The binder covered a surface of ribosomal-protein-alanine acetyltransferase from Microbacteriaceae formed by a helix bearing alanines and charged side chains, together with nearby strands and loops.

Target sequence: MTATPGRTVRTQRLLLAPLRPEDADDVFTVYADARTWRHLPSGRFTAREQAVELIDEARASAAATGLGPWAVRLLDDTAQTSATAPTTQTAATAPTSATTAHPPASSPQGPPPAAVRRAASGRMIGTGGVRLLAEPAVWNLGYRLSPDSWGRGLATELARAALAAADALHPELPVTARAISDNRASTAVLDRLGLGLIWEGRPPSAPGSLRRVYSDRPLSSAATEWLIRHA

The starting design, a 77-residue minibinder, met this surface mainly through two helices.

Starting sequence: MSKDELYELIANATTDYLDNIPEGDDKEEYLRVLNILIKLAEQALKHLSKKSKKKYKKLKKRLKKERKKIEKDIKKQ

Predicted complex (target, then binder):
């Protein structure tokens, strides 16, 4: 039995595991890369402590709810037959929503035995999943992936797993997401997931930027107002 | 789901976390996580019914006890 809160999920190509303190250097590498922040340069990490804080918040979310944002790693592919066919051309990165305190989940350190080694040895490509916003009481879907991983449908694959995990754990909580409107890769992912656009505009928090708020179901007026204010 | 129901699920999950922490793990990381959980409990208490507040006050008290214990252990190093 592990003491690490949260759940590990395997997809076709991803290991999604709870974030661990040992992931801080990997998280910082992804989040300090200016290419990762092309649509929101001010979000770039400049100190390792920001990665530690991200991990702390991820672990607290998992401790409090059973689920938090994940460390996202490619599965080690022993499958040279799983061809390099691209899944989509522009589905790459959803923007980190305007919510700053970004997502945790745990790290997939420690490869499994030889028979299942394809699962454990992959490079971290980012973080993502759902995080509980305590007020309003909704899941916030967010992720940030390394540019080297863009254009392969990996953000969609991650987001589908996050929606499934949220539904399995607390199906009564709405899943919401926020995006910069002109980041077409991000908005395409959200559209493909079937999330509904509930608002588009220039929020007080970023008046120079057109933003979108998405949800999988109707929200209370208070939740909608909060999400708009913090888009 | 009502706010009371949501926060009861959160309290149960937090209790399970506290019940399953292995000794000897990174004490400073645990302290940082405890501080975040205490803030969440304080926010819950602002919004809960009187019936549900009792469970959360007990949880907050337990979280603060754990924090004090870990702070003491860190200083003993």
């Amino acid at each position: 039995m592990t003491a690490t809160p949260g759940r590990t999920v395997r997809t076709q190509r991803l290991l999604l595991a709870p974030l661990r303190p040992e992931d801080a250097d990997d998280v910082f590498t992804v989040y300090a890369d200016a290419r990762t922040w092309r649509h929101l340069p001010s979000g770039r990490f400049t100190a390792r402590e920001q990665a530690v804080e991200l991990i702390d918040e991820a672990r607290a979310s998992a401790a409090a709810t059973g689920l938090g944002p994940w460390a996202v790693r490619l599965l080690d592919d022993t499958a040279q037959t799983s061809a390099t066919a691209p899944t989509t051309q522009t589905a790459a990165t959803a923007p980190t929503s305007a919510t700053t305190a970004h997502p945790p989940a745990s790290s997939p350190q420690g490869p499994p035995p030889a028979a299942v080694r394809r699962a454990a040895s992959g490079r971290m490509i980012g973080t993502g999943g759902v995080r509980l916003l305590a007020e309003p009481a909704v899941w916030n879907l967010g992720y940030r992936l390394s540019p080297d991983s863009w254009g392969r449908g990996l953000a969609t694959e991650l987001a589908r797993a996050a929606l499934a995990a949220a539904d399995a754990l607390h199906p009564e909580l709405p899943v919401t997401a926020r995006a910069i409107s002109d980041n077409r890769a991000s908005t395409a992912v959200l559209d493909r997931l079937g999330l509904g656009l509930i608002w588009e505009g220039r929020p007080p928090s970023a008046p120079g930027s057109l933003r979108r708020v998405y949800s999988d179901r109707p929200l209370s007026s208070a939740a909608t107002e909060w999400l708009i204010r913090h888009a | 789901m009502s706010k009371d129901e949501l926060y009861e699920l959160i309290a149960n999950a937090t209790t399970d976390y506290l019940d399953n922490i292995p000794e000897g793990d990174d004490k400073e990381e645990y302290l940082r996580v405890l501080n975040i959980l205490i803030k969440l409990a304080e926010q819950a208490l602002k919004h809960l019914s009187k019936k549900s507040k009792k469970k959360y006050k007990k949880l907050k008290k337990r979280l603060k006890k754990e924090r004090k214990k870990i702070e003491k252990d860190i200083k003993k190093q």

All structures and all effects of sequence changes were computed predictions, not measurements. Each trial was made from, and compared with, the best design so far, called the incumbent.

In trial 1, M1Y and T14L were predicted to be severely damaging. The binder's Met1 had rested against target Glu172, and Thr14 in helix 1 had shared a backbone hydrogen bond with target Ala63. The variant could not be placed reliably. Leucine retains the backbone groups but may have crowded this close approach, although neither change was tested alone.

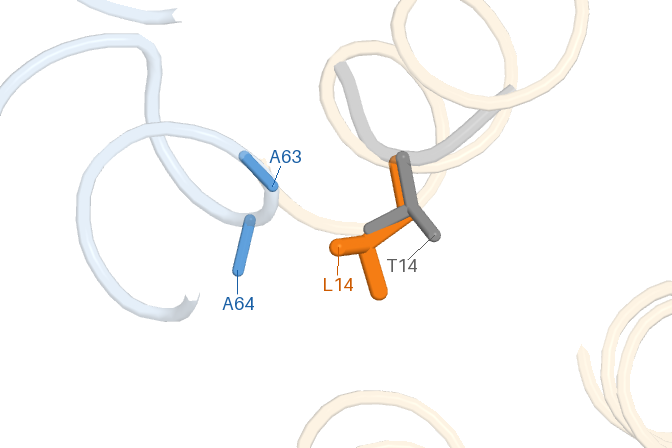
T14L laid onto the incumbent's pose, with the old side chain gray, the new one orange, and target Ala63 and Ala64 blue. Throughout, dashed lines are the polar contacts of just the one model drawn; a bond that most other predictions lack is treated as absent in the text.

Trial 2 paired Y7L with A13P, and predicted binding was much weaker. In helix 1, Tyr7 had hydrogen-bonded to target Glu135 and the backbone of Ala134, while Ala13 lay against target Thr65. Leucine lacks the hydroxyl and proline tends to break helices, so either could explain why no dependable pose emerged.

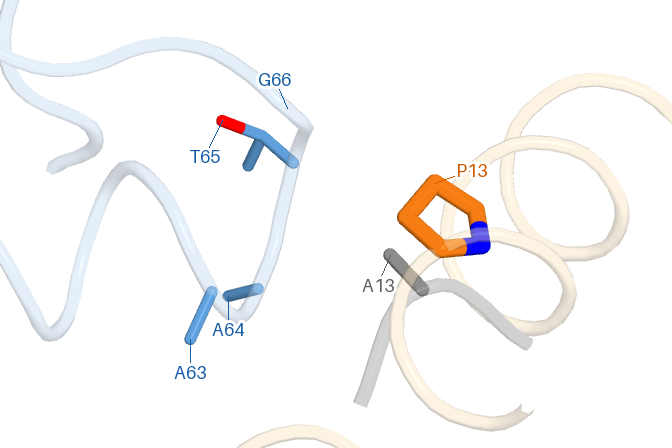
A13P beside target Ala63, Ala64, Thr65 and Gly66.

L9R, P22Q and L37K, in trial 3, were predicted to be highly damaging. The binder's Leu9 had contacted target His170, Pro22 had met target Ala3, and Leu37 in helix 2 had covered target Ala63 and Ala64. Polar replacements presumably suited these packing roles poorly, but the variant's position was too uncertain to tell.

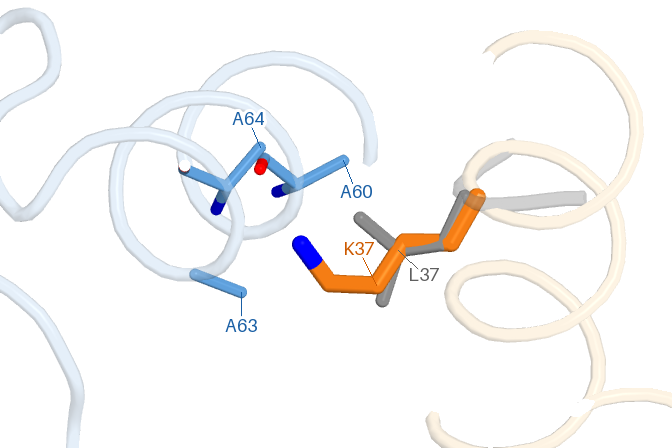
L37K superimposed on the incumbent's pose near target Ala60, Ala63 and Ala64.

Predicted binding was far weaker with L6F, L9F and R32L in trial 4. Rigid rings replaced leucines that had fitted against target Ala137 and Leu173 (binder Leu6) and His170 (binder Leu9), and leucine could not keep the salt bridge from binder Arg32 to target Asp56. Without a trustworthy pose, crowding and lost charge pairing both remained possible causes.

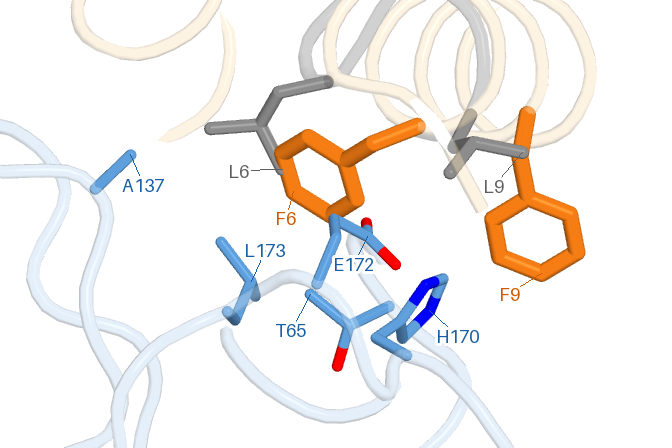
L6F and L9F among target Thr65, Ala137, His170, Glu172 and Leu173.

Trial 5 combined I10M, A13G and I36V, which were predicted to be tolerated, with no clear gain. The binder's Met10 kept target Ala64 and exchanged Leu132 for Ala134, while Gly13 gave up target Thr65 and only grazed the surface. Binder Val36 met target Asp56, Glu57 and Ala60 just as isoleucine had, suggesting that the shorter side chain sufficed. The starting design remained the incumbent.

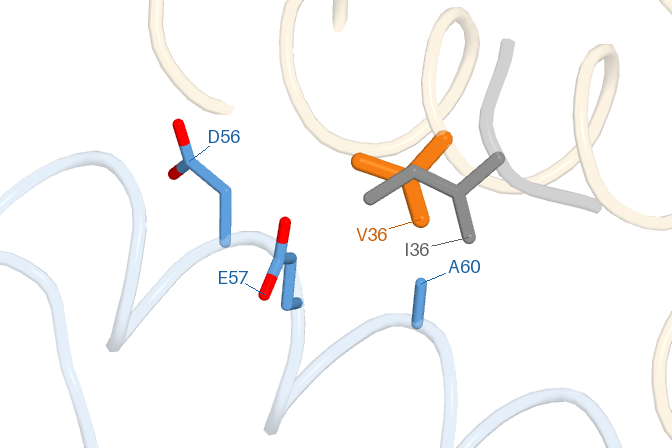
I36V against target Asp56, Glu57 and Ala60.

In trial 6, L9A, E29F and L37V made predicted binding much weaker. The binder's Glu29 had touched target Pro21 and paired with Arg59, while lying near the like-charged Asp56. Phenylalanine removed both attraction and repulsion, and the other changes shortened two packing leucines. No reliable complex was obtained to separate these effects.

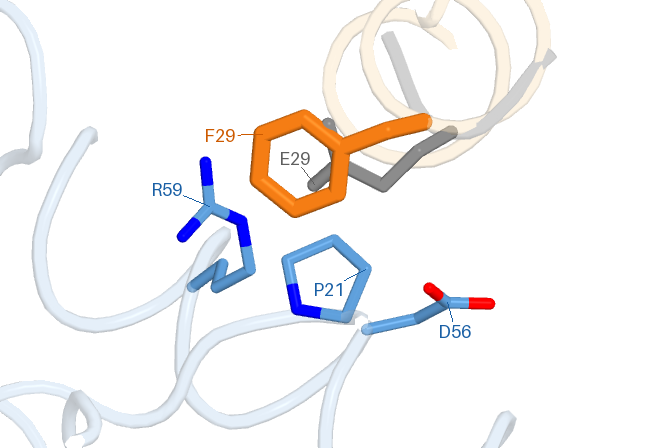
E29F laid onto the incumbent's pose beside target Pro21, Asp56 and Arg59.

E29D with L37K, in trial 7, was predicted to be severely damaging. Aspartate kept the charge but had less reach toward target Arg59, and lysine brought a charge to a position facing target Ala63 and Ala64. Either mismatch might account for the lack of a well-defined pose.

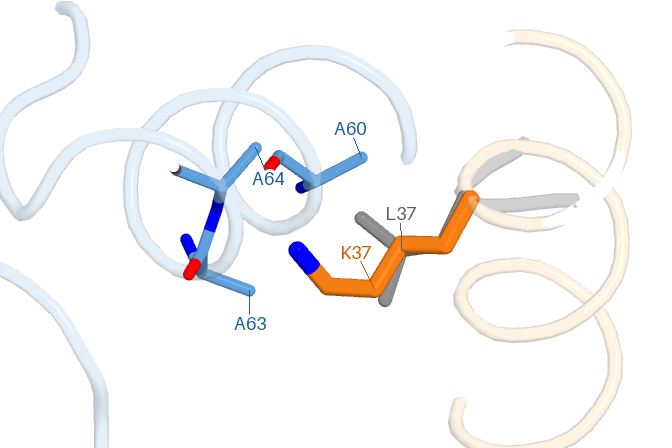
L37K overlaid on the incumbent's pose, with target Ala60, Ala63 and Ala64.

Trial 8 introduced Y7R and Y17F, and predicted binding was again far weaker. Arginine might in principle have paired with target Glu135, a partner of binder Tyr7, but no convincing arrangement appeared. Binder Tyr17 had packed against target Pro5 and Ala63, which phenylalanine could plausibly still do, making Y7R the likelier but unproven cause.

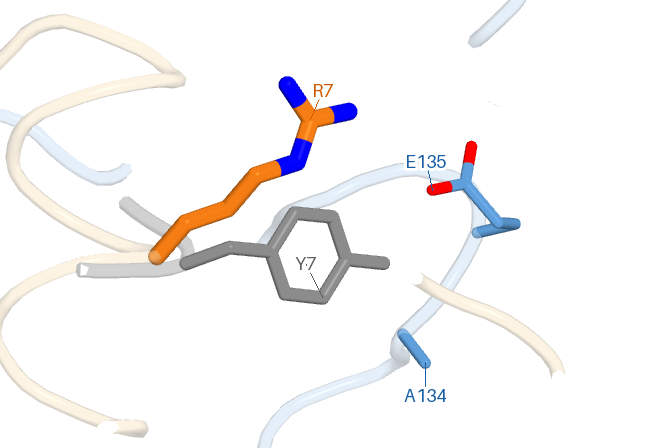
Y7R laid onto the incumbent's pose next to target Ala134 and Glu135.

Y7R, R32F and V33R together were predicted to be very damaging in trial 9. They removed the tyrosine bonded to target Ala134 and Glu135, removed the arginine paired with target Asp56, and put a long, charged side chain where valine had met target Ala60. The binder's placement became uncertain, and no single change could be blamed.

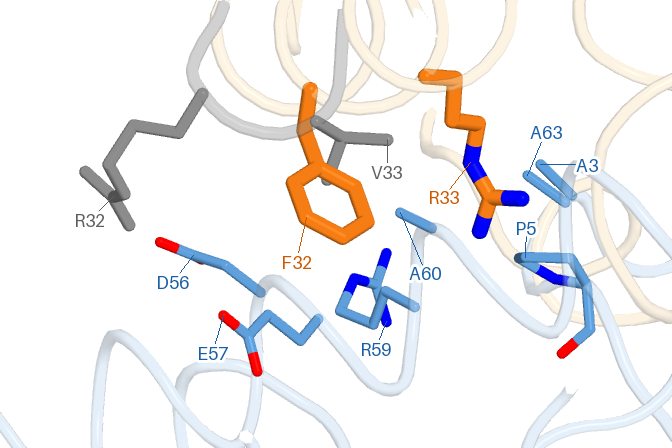
R32F and V33R near target Asp56, Glu57, Arg59, Ala60 and Ala63.

Trial 10 introduced D16Y, N20H and L40W, and predicted binding was much stronger. In helix 2, Leu40 had only brushed target Ala64 and Ala134, whereas Trp40 packed against Ala60, Ser61, Ala64, Leu132 and Ala134. The broad indole probably filled space between the target's helix and the neighbouring strand and loop. In helix 1, Tyr16 made no stable contact and His20 scarcely reached target Met1, so the contacts pointed to L40W without isolating it. The pose shifted, and all three changes entered the new incumbent.

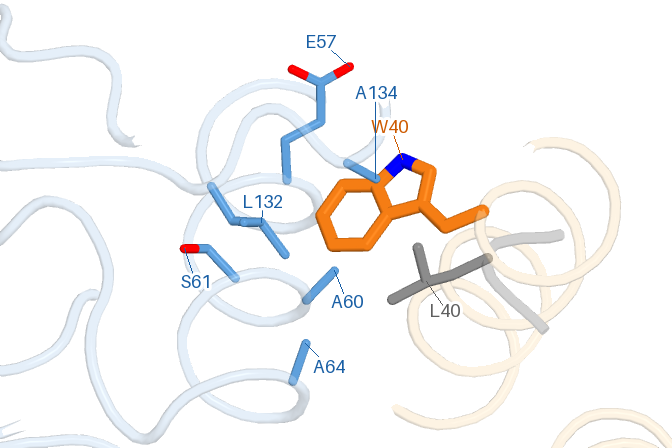
L40W among target Glu57, Ala60, Ser61, Ala64, Leu132 and Ala134.

K3Y and E42N, in trial 11, were predicted to be advantageous. Neither original residue had a lasting target contact. The binder's Tyr3 now lay against target Ala137, and Leu6 moved from target Glu172 back to Ala137, while Asn42 stayed unengaged. Added packing near the start of helix 1 was the more evident explanation, and both changes were carried forward.

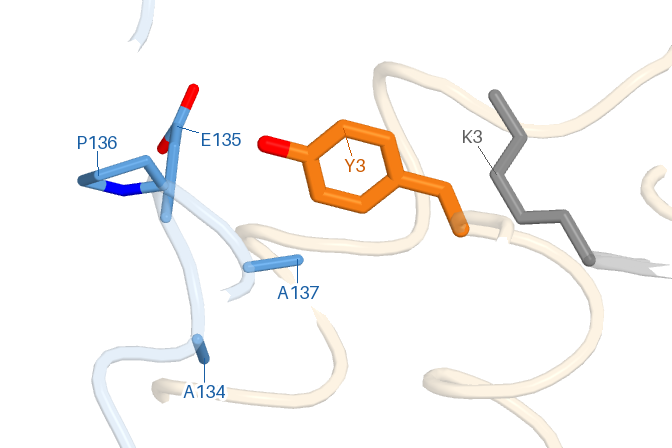
K3Y near target Ala134, Glu135, Pro136 and Ala137, with the old binder laid onto the new pose.

With E29Y and I36V in trial 12, predicted binding was far weaker. The local contacts did not explain this, since binder Tyr29 still met target Pro21 and Val36 kept the partners of isoleucine. The pose shifted, however, and binder Tyr3 and Leu6 lost target Ala137. Because I36V had been tolerated in trial 5, replacing the acid near target Arg59 seemed the likelier cause.

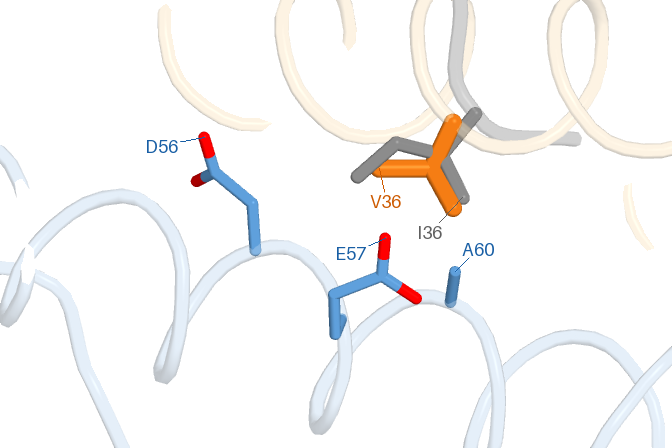
I36V beside target Asp56, Glu57 and Ala60.

Trial 13 tested N12D, W40E and K46H, a set predicted to be severely damaging. Binder Trp40 had spanned target Ala60, Ser61, Leu132 and Ala134, but Glu40 merely skimmed Ala64 in a shifted pose. Binder His46 lost the salt bridge that lysine had made with target Glu135, and position 12 remained out of steady contact. The result fitted a need for nonpolar bulk at position 40, though the lost salt bridge may have contributed.

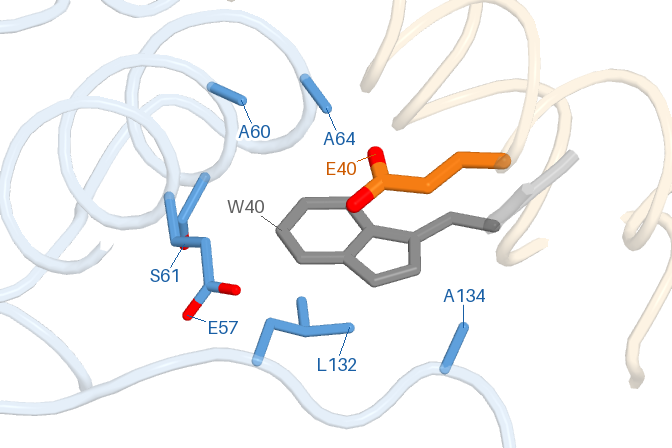
W40E with target Glu57, Ala60, Ser61, Ala64, Leu132 and Ala134.

In trial 14, G24A, I36V and A44V gave stronger predicted binding. Val44 in helix 2 reached target Ala134, where alanine had made no consistent contact. Binder Val36 retained target Asp56, Glu57 and Ala60, and Ala24 in the binder's loop had no regular partner. The pose adjusted, and binder Tyr3 gained a hydrogen bond to the backbone of target Glu135. The extra packing by Val44 may have driven the gain, but the changes were tested together and all three were kept.

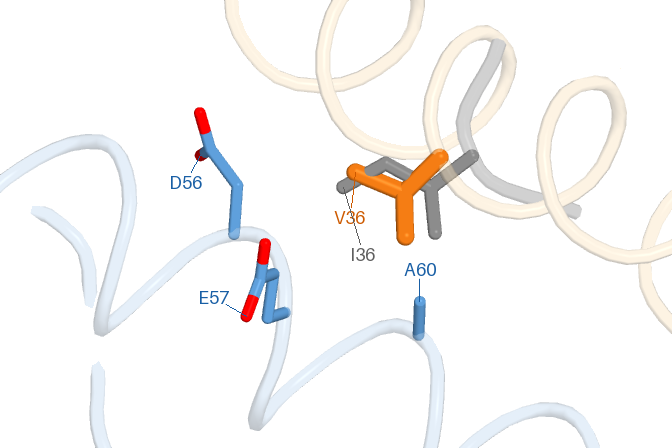
I36V facing target Asp56, Glu57 and Ala60.

V33W and Q43S were predicted to be highly damaging in trial 15. Binder Val33 had sat against target Arg59 and Ala60, whereas Trp33 met Asp56, Arg59 and Ala63. Position 43 was marginal before and after. Farther away, binder Met1 and Tyr3 lost their hydrogen bonds to the target backbone, suggesting that the large ring disturbed the wider fit. The incumbent stood.

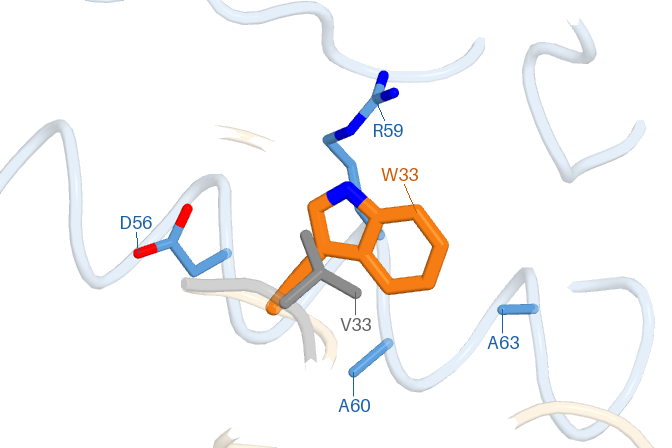
V33W against target Asp56, Arg59, Ala60 and Ala63.

Trial 16 combined L6A with L37K, and predicted binding was much weaker. Binder Leu6 had covered target Leu132, Ala134 and Ala137, and Leu37 had rested on target Ala60. The variant adopted a different pose, with Ala6 on target Ala64 and Lys37 forming a hydrogen bond to target His170 and a salt bridge with Glu172. These polar contacts apparently did not compensate for the lost nonpolar packing.

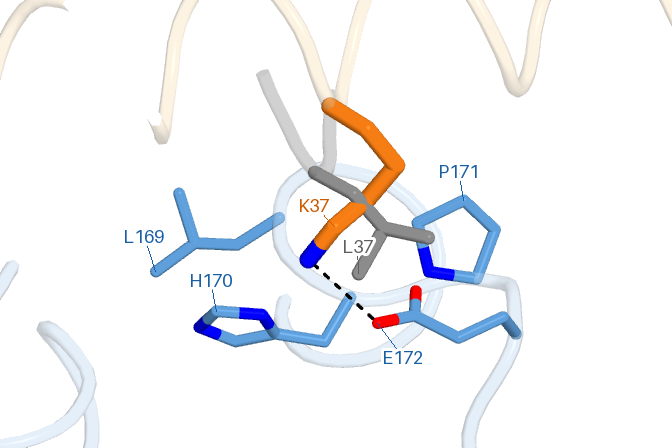
L37K near target Leu169, His170, Pro171 and Glu172, with the old binder laid onto the new pose.

The best design overall came from trial 14 and carried K3Y, D16Y, N20H, G24A, I36V, L40W, E42N and A44V. Its interface was modelled with confidence, and its predicted binding was much stronger than that of the starting design.

Final sequence: MSYDELYELIANATTYYLDHIPEADDKEEYLRVLNVLIKWANQVLKHLSKKSKKKYKKLKKRLKKERKKIEKDIKKQ

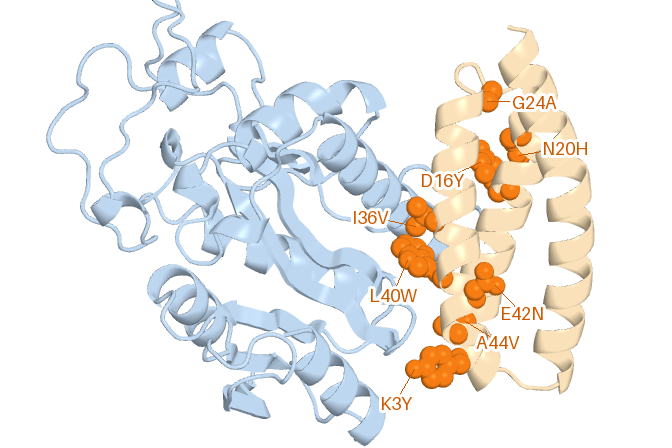
The final complex, with the target pale blue, the binder pale orange and side chains that differ from the start as orange spheres.

The predictions favored a binder that covered the target's Ala60 and its Leu132, Ala134 and Ala137 patch with nonpolar side chains of suitable size. These were a large aromatic at binder position 40, leucines at 6 and 37, and compact valines at 33 and 44, with either valine or isoleucine at 36. At one edge, binder Tyr3 and Met1 added packing and hydrogen bonds to the backbone of target Glu135 and Glu172, respectively, and Leu9 met target His170. Along the target's helix, binder Glu29, Arg32 and Lys39 supplied opposite charges to Arg59, Asp56 and Glu57. Although every trial combined changes, the predictions argued against charge at binder positions 33, 37 and 40, bulky residues at 29 and 33, proline within helix 1, and the replacement of Leu6, Tyr7, Leu9 or Arg32.